Scientist: The site on this CDI immunity protein domain-containing protein mixes acidic side chains with tyrosines, a leucine and stretches of loop backbone. How does a 75-residue helical minibinder cover the greasy parts while satisfying the polar ones?

The target sequence is: MRDEFNELGEPKNPEWVIKHCIYRIRTSRYFLAHVEHLIKEGEASGELDWSIHKWDESVGEDYEVEPYEGFMAYVGPGEHGFGFGDDKEFEAYCSETELNDYLLEAMEWYCKKNPEQVDEVEKLKLMLSPLSH

The starting binder is: HRIVDALREFFRDASTFQDYKDAFNRFLRDFRDQTGDFKKASDLIPMFRRTLKEAKEQGRTPAEFREAFLEAVAQ

Here is the predicted structure of the unmutated complex.
């Protein structure tokens, strides 16, 4: 499971950080709830050791980061699987478009595993469709 | 305070900062399973992080951190 994403490099690789958070969402029994919360509230977190955040001032204070556009993915100490020390944290940033692409891929995977949920997934996909005109 | 009581139970056998992190993650999973309250679970994470940071800066013990965290949650 985690080895699939470890092929992308070390935690300091921005793509690894983002994909690790998506992997944690994918493997959650509450996948759809996480996706919906991320779309509506700009936040997904499941445990102390990973989260995805849209910018707000409390995120800046809590994670000690400067304002950013799009989303920040976070992987906390001791949970990244690379044997780094307890005080290593990793952040990476992506655009809303990049995040939406990752979420669409994850939702397609979810539908293959849960074909009875297709209507709910389609509702969430519509929420991802920004004003593209 | 039901959340504080539950956290105390999860923390019962913890002694190191890492033990408290592991116990807190187990609590978060159980809390979501039992309640479905994702927002409350999400709100507890920054409380834990801030309290832990402050405890490390002040040179507090893991037990002192635990009580400060539980006090913050009780508010």
């Amino acid at each position: 499971m985690r080895d699939e994403f470890n092929e992308l490099g070390e935690p300091k690789n921005p793509e690894w950080v983002i994909k690790h958070c998506i992997y944690r969402i994918r493997t959650s029994r509450y996948f759809l709830a996480h996706v919906e919360h991320l779309i509506k509230e700009g936040e997904a977190s499941g445990e102390l050791d990973w989260s995805i955040h849209k910018w707000d001032e409390s995120v800046g204070e809590d994670y000690e980061v400067e304002p950013y556009e799009g989303f920040m993915a976070y992987v906390g100490p001791g949970e990244h699987g690379f044997g780094f020390g307890d005080d290593k944290e990793f952040e990476a940033y992506c655009s809303e478009t990049e995040l939406n692409d990752y979420l669409l891929e994850a939702m397609e995977w979810y539908c293959k595993k849960n074909p009875e949920q297709v209507d709910e997934v389609e509702k969430l996909k519509l929420m991802l469709s920004p004003l593209s005109h | 305070h039901r959340i504080v009581d539950a956290l105390r139970e999860f923390f019962r056998d913890a002694s190191t900062f890492q033990d408290y992190k592991d116990a807190f993650n187990r609590f978060l999973r159980d809390f979501r399973d039992q309640t479905g309250d994702f927002k409350k679970a999400s709100d507890l994470i920054p409380m834990f992080r801030r309290t832990l940071k402050e405890a490390k800066e002040q040179g507090r013990t893991p037990a002192e951190f635990r009580e400060a965290f539980l006090e913050a949650v009780a508010q």

Colleague: We can take each variant in turn against the incumbent, the best design so far. All structures and outcomes here are computed, not measured.

Scientist: Before I put I45N on the order sheet, is it predicted to hurt binding?

Colleague: No, it's essentially neutral. In binder helix 3, Ile45 rests against target Glu47 and Leu48. Asparagine keeps the Leu48 contact and hydrogen-bonds to the Glu47 backbone, but binder Arg49 loses its hydrogen bond to target Tyr74. The changes may cancel, and Ile45 stays.

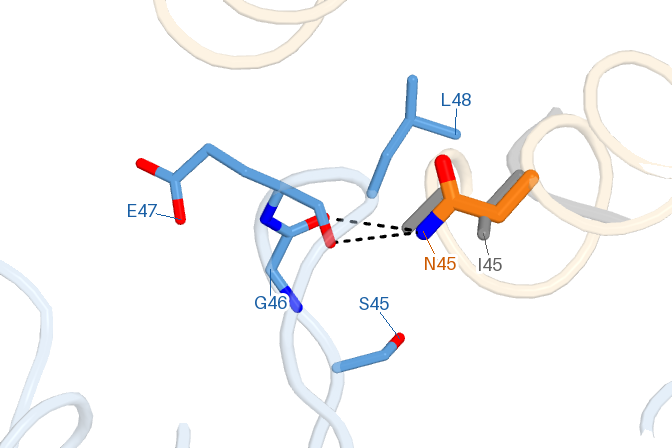
I45N beside target Ser45, Gly46, Glu47 and Leu48, with the old side chain gray, the new one orange and target residues blue. Only one of the repeated predictions is pictured each time, with dashes for its possible hydrogen bonds; the text counts only contacts that most of the models share.

Scientist: Is predicted binding gained or reduced with R29H and F38H together?

Colleague: Gained. In helix 2, binder Arg29 forms a salt bridge with target Glu47. Histidine hydrogen-bonds there instead, and adds packing and a backbone hydrogen bond with target Tyr30. In helix 3, His38 keeps phenylalanine's contacts with target Tyr30 and Ala33 but loses His34, while binder Arg32 leaves target Gly46. This variant can't apportion the credit, and both substitutions carry forward.

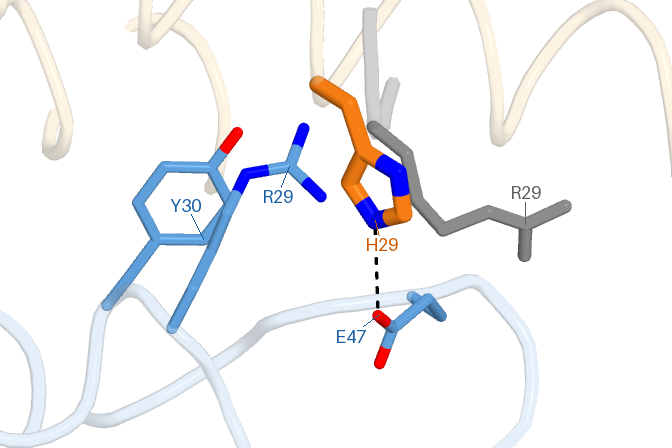
R29H with target Arg29, Tyr30 and Glu47.

Scientist: Is modelled binding impaired by S42I?

Colleague: Not at all; it's enhanced. Ser42, in binder helix 3, hydrogen-bonds to the backbone of target Ser45, whereas isoleucine lies against target His37, Glu43 and Ser45. The broader coverage probably outweighs that bond, along with the contacts lost from binder Ile45 to target Glu47 and binder Arg49 to target Asp62. Ile42 joins the incumbent.

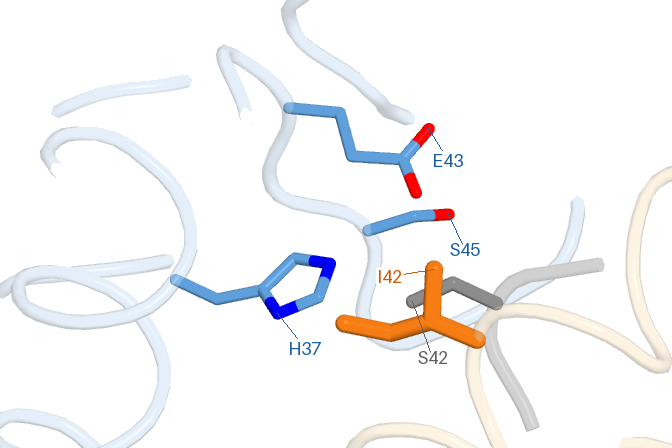
S42I with target His37, Glu43 and Ser45.

Scientist: Should I expect D22E with K39R to leave binding intact, or change it?

Colleague: Expect a change for the worse. Binder position 22, in helix 2, has no lasting target contact either way. In helix 3, Arg39 keeps lysine's contact with target His37 and adds a salt bridge to target Glu41. That looks favorable, so the contacts don't explain the decline. Neither substitution is kept.

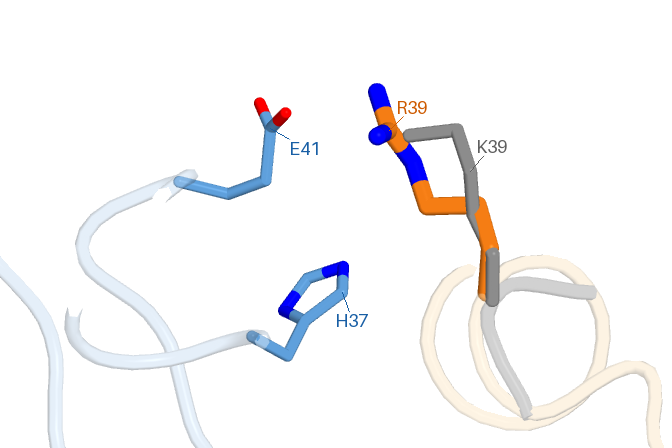
K39R with target His37 and Glu41.

Scientist: True or false: N25S would cost the binder some of its predicted binding.

Colleague: True, and the loss is large. Asn25, in binder helix 2, sits against target Glu47 and Leu48 and hydrogen-bonds to the Leu48 backbone. Serine may be too short to do the same, though the variant can't be placed reliably on the target. Asn25 stays.

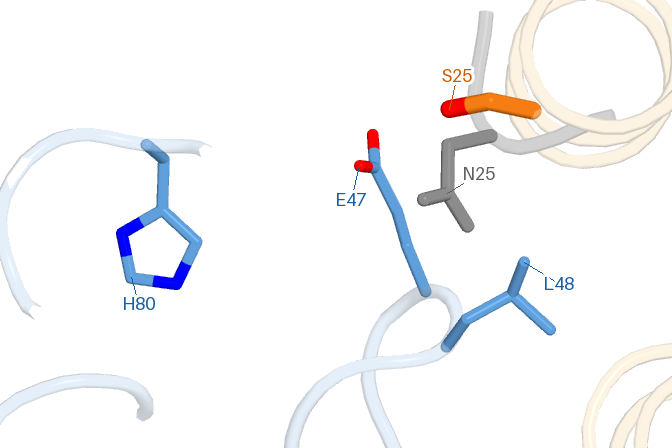
N25S with target Glu47, Leu48 and His80.

Scientist: Before I order L28K with R49I, is the pair expected to hurt binding?

Colleague: Yes, predicted binding suffers badly. Binder Leu28, in helix 2, only grazes target Gly46 and Glu47. Arg49, in helix 3, lies against target Tyr63 and Tyr74 and hydrogen-bonds to the latter. The variant has no dependable bound arrangement, and either substitution could be responsible. Both are dropped.

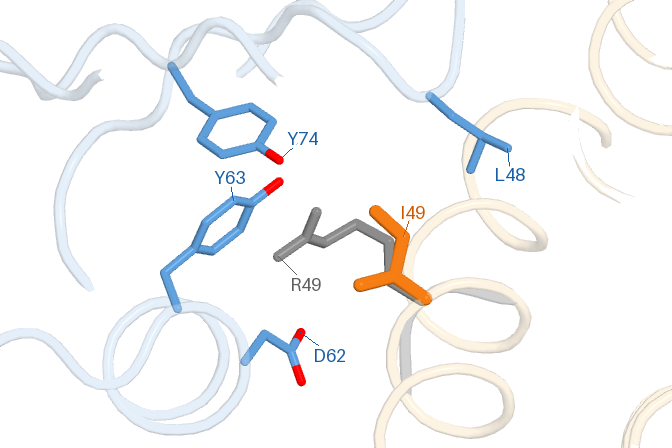
R49I laid onto the earlier design's pose, with target Leu48, Asp62, Tyr63 and Tyr74.

Scientist: Is computed binding gained or reduced with H29L plus I42S?

Colleague: Sharply reduced. Binder Leu29 loses histidine's hydrogen bonds to target Tyr30 and Glu47, and binder Ser42 merely skims target Glu43 and Ser45, where isoleucine packs. Either loss plausibly matters, but their shares are unknown. The incumbent stands.

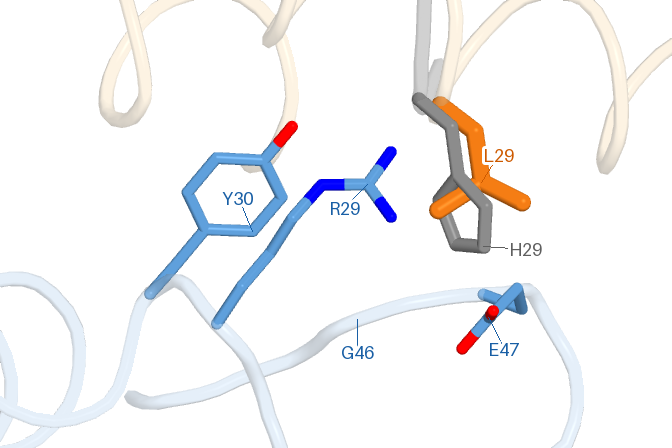
H29L with target Arg29, Tyr30, Gly46 and Glu47.

Scientist: Is predicted binding impaired by R49G alone?

Colleague: Yes, severely. Glycine removes the binder side chain that meets target Tyr63 and Tyr74, and no trustworthy complex emerges. Arginine's long arm and flat, charged tip probably suit those rings, though glycine may also weaken the helix. Arg49 remains.

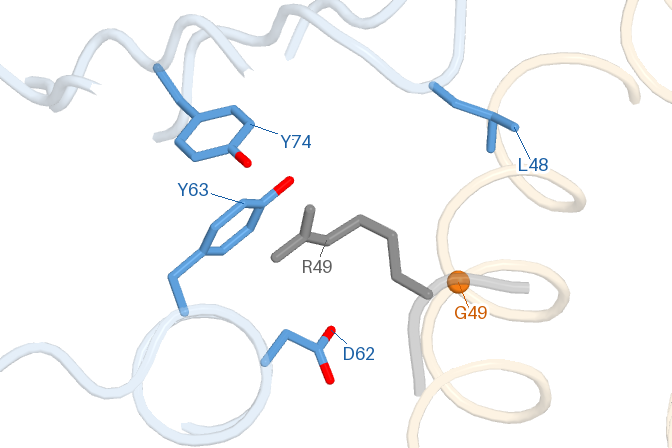
R49G with target Leu48, Asp62, Tyr63 and Tyr74.

Scientist: Should I expect I45V to leave binding intact, or change it?

Colleague: The prediction changes for the worse. In this incumbent, binder Ile45 touches target Ser45. Valine touches target Leu48 instead, and binder His29 stops packing against target Glu47. Since asparagine is tolerated in the starting design, valine's shorter reach may be the trouble, but that's tentative. Ile45 stays.

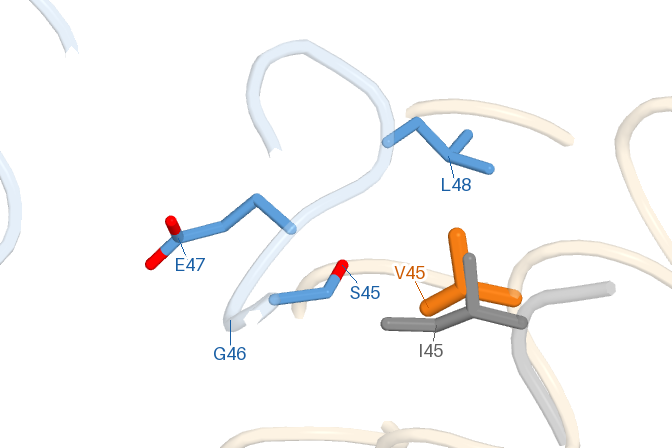
I45V with target Ser45, Gly46, Glu47 and Leu48.

Scientist: True or false: P46R would cost some modelled binding.

Colleague: False; it's retained at about the same level. Pro46, in binder helix 3, just brushes target Asp62. Arginine forms salt bridges with target Glu43 and Asp62, hydrogen-bonds to Ser58 and touches Val59. Losses elsewhere, including binder Arg49's bond to target Tyr74, may offset that, as may the cost of stripping water from charges. Pro46 is kept.

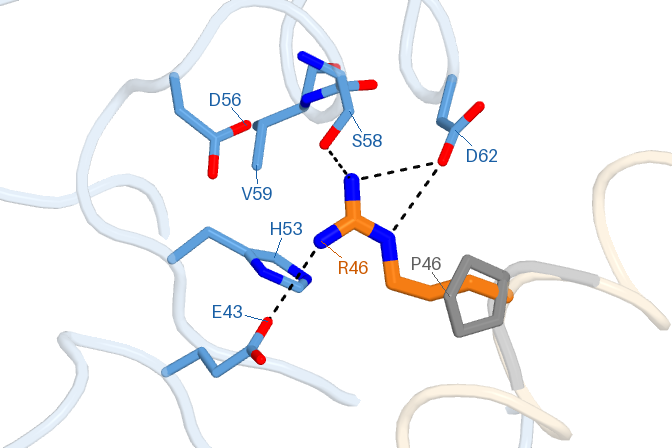
P46R with target Glu43, His53, Asp56, Ser58, Val59 and Asp62.

Scientist: Before R32L goes on the order sheet, does it hurt predicted binding?

Colleague: No, it helps a great deal. Arg32, in binder helix 2, leans on target Tyr30 and hydrogen-bonds to the Ser45 backbone. Leucine keeps only the tyrosine contact, and its neighbors shift. Binder Leu28 meets target Glu47, and binder His38 moves from target Tyr30 to His34 and His37, while binder Ile42 and Ile45 lose some packing. A compact hydrophobe may cover the ring without burying a charge. Leu32 enters the incumbent.

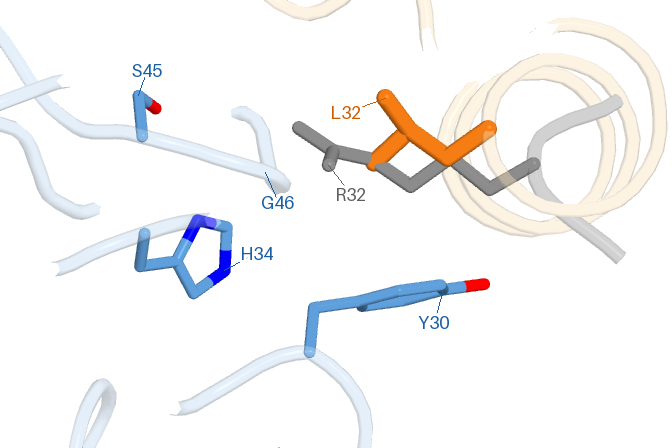
R32L with target Tyr30, His34, Ser45 and Gly46.

Scientist: Is binding predicted to be gained or reduced with F10Y?

Colleague: Reduced. Neither ring at this position in binder helix 1 keeps contact with the target. Elsewhere, binder His29 loses packing with target Tyr30 and binder Ile45 gains it with target Glu47. The hydroxyl might disturb the binder's own fold, but the contacts don't settle it. Phe10 stays.

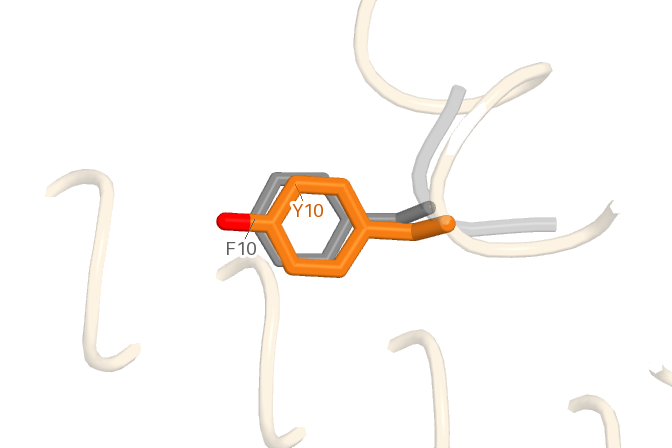
F10Y, with no target residue close enough to be drawn.

Scientist: Is computed binding impaired by the reversion H38F?

Colleague: No, it's preserved. Both binder rings contact target Ala33, His34 and His37. Phenylalanine also reaches target Tyr30, while binder His29 loses its packing there. This suggests R29H drives the earlier paired gain, although the background now differs. His38 stays.

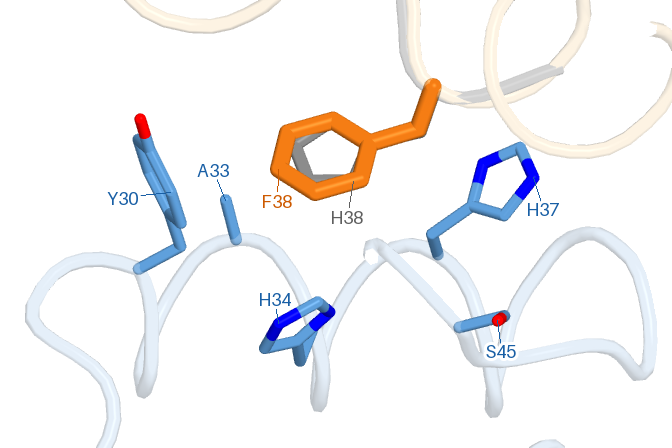
H38F with target Tyr30, Ala33, His34, His37 and Ser45.

Scientist: Should I expect K39E to leave binding intact, or change it?

Colleague: Expect a change, much for the worse. Binder Lys39 lightly touches target His37 and Glu43. Glutamate grazes only His37, and binder His38 loses target His34. Repulsion from nearby target acids is plausible, though such faint contacts hardly explain so large a drop. Lys39 is kept.

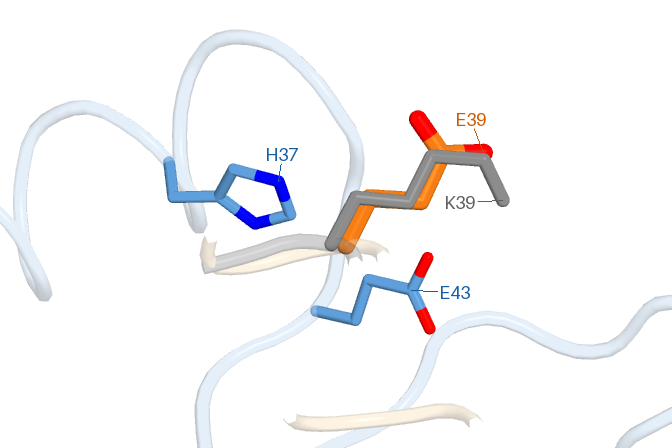
K39E with target His37 and Glu43.

Scientist: True or false: F24G with P46E would cost some predicted binding.

Colleague: False; it's about the same. In binder helix 2, Gly24 gives up most of phenylalanine's contact with target Leu48, and binder Lys21 lets go too. Binder Glu46 sits near the like charges of target Glu43 and Asp62, where proline simply touches Asp62, and binder Arg49 leaves target Tyr63. New packing may compensate, with binder Leu28 against target Leu48 and binder Ile45 against target Ser45 and Gly46. Neither substitution is adopted.

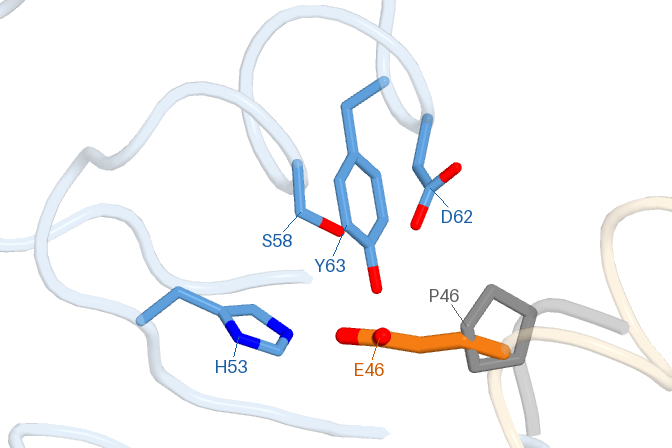
P46E with target His53, Ser58, Asp62 and Tyr63.

Scientist: Before I order N25Y, is it expected to hurt binding?

Colleague: Yes, predicted binding suffers greatly. Binder Asn25 fits against target Glu47 and bonds to the Leu48 backbone, whereas the tyrosine variant finds no convincing placement. With smaller serine also faring badly, the site probably needs the amide's particular size and geometry. Asn25 stays.

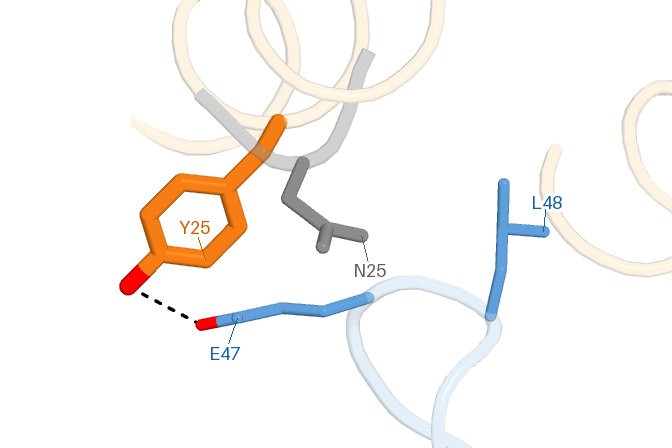
N25Y with target Glu47 and Leu48.

Scientist: Which design comes out best overall?

Colleague: The one carrying R29H, R32L, F38H and S42I. Its interface is confidently modelled, and it's predicted to bind far better than the starting design.

Its sequence is: HRIVDALREFFRDASTFQDYKDAFNRFLHDFLDQTGDHKKAIDLIPMFRRTLKEAKEQGRTPAEFREAFLEAVAQ

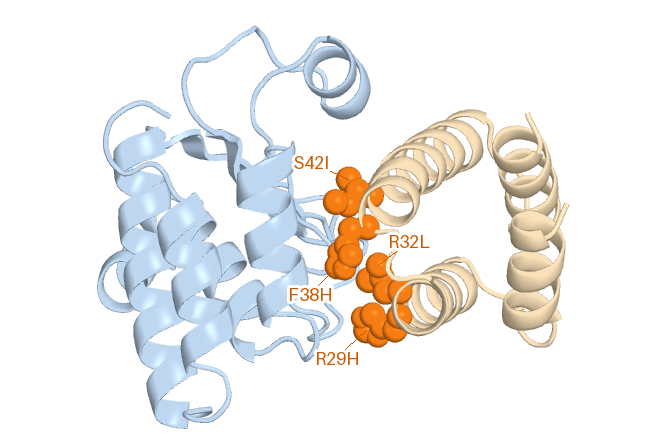
The whole final complex, with the target pale blue, the binder pale orange and side chains that differ from the start as orange spheres.

Scientist: So what does this target want from a binder?

Colleague: The predictions favor well-fitted polar anchors, with binder Asn25 at the target's Leu48 backbone, binder Arg49 against target Tyr63, Tyr74 and Glu89, and probably binder His29 between target Tyr30 and Glu47. Around those they favor aliphatic packing, with binder Leu32 on target Tyr30 and binder Ile42 along the target loop from Glu43 to Ser45. On the binder, position 38 accepts histidine or phenylalanine, 45 prefers isoleucine to valine, and 46 is permissive.

They disfavor serine or tyrosine at binder position 25, removing the side chain at 49, glutamate at 39 and tyrosine at 10. And although the site is acidic, the variants that add salt bridges from 39 or 46 bring no predicted gain.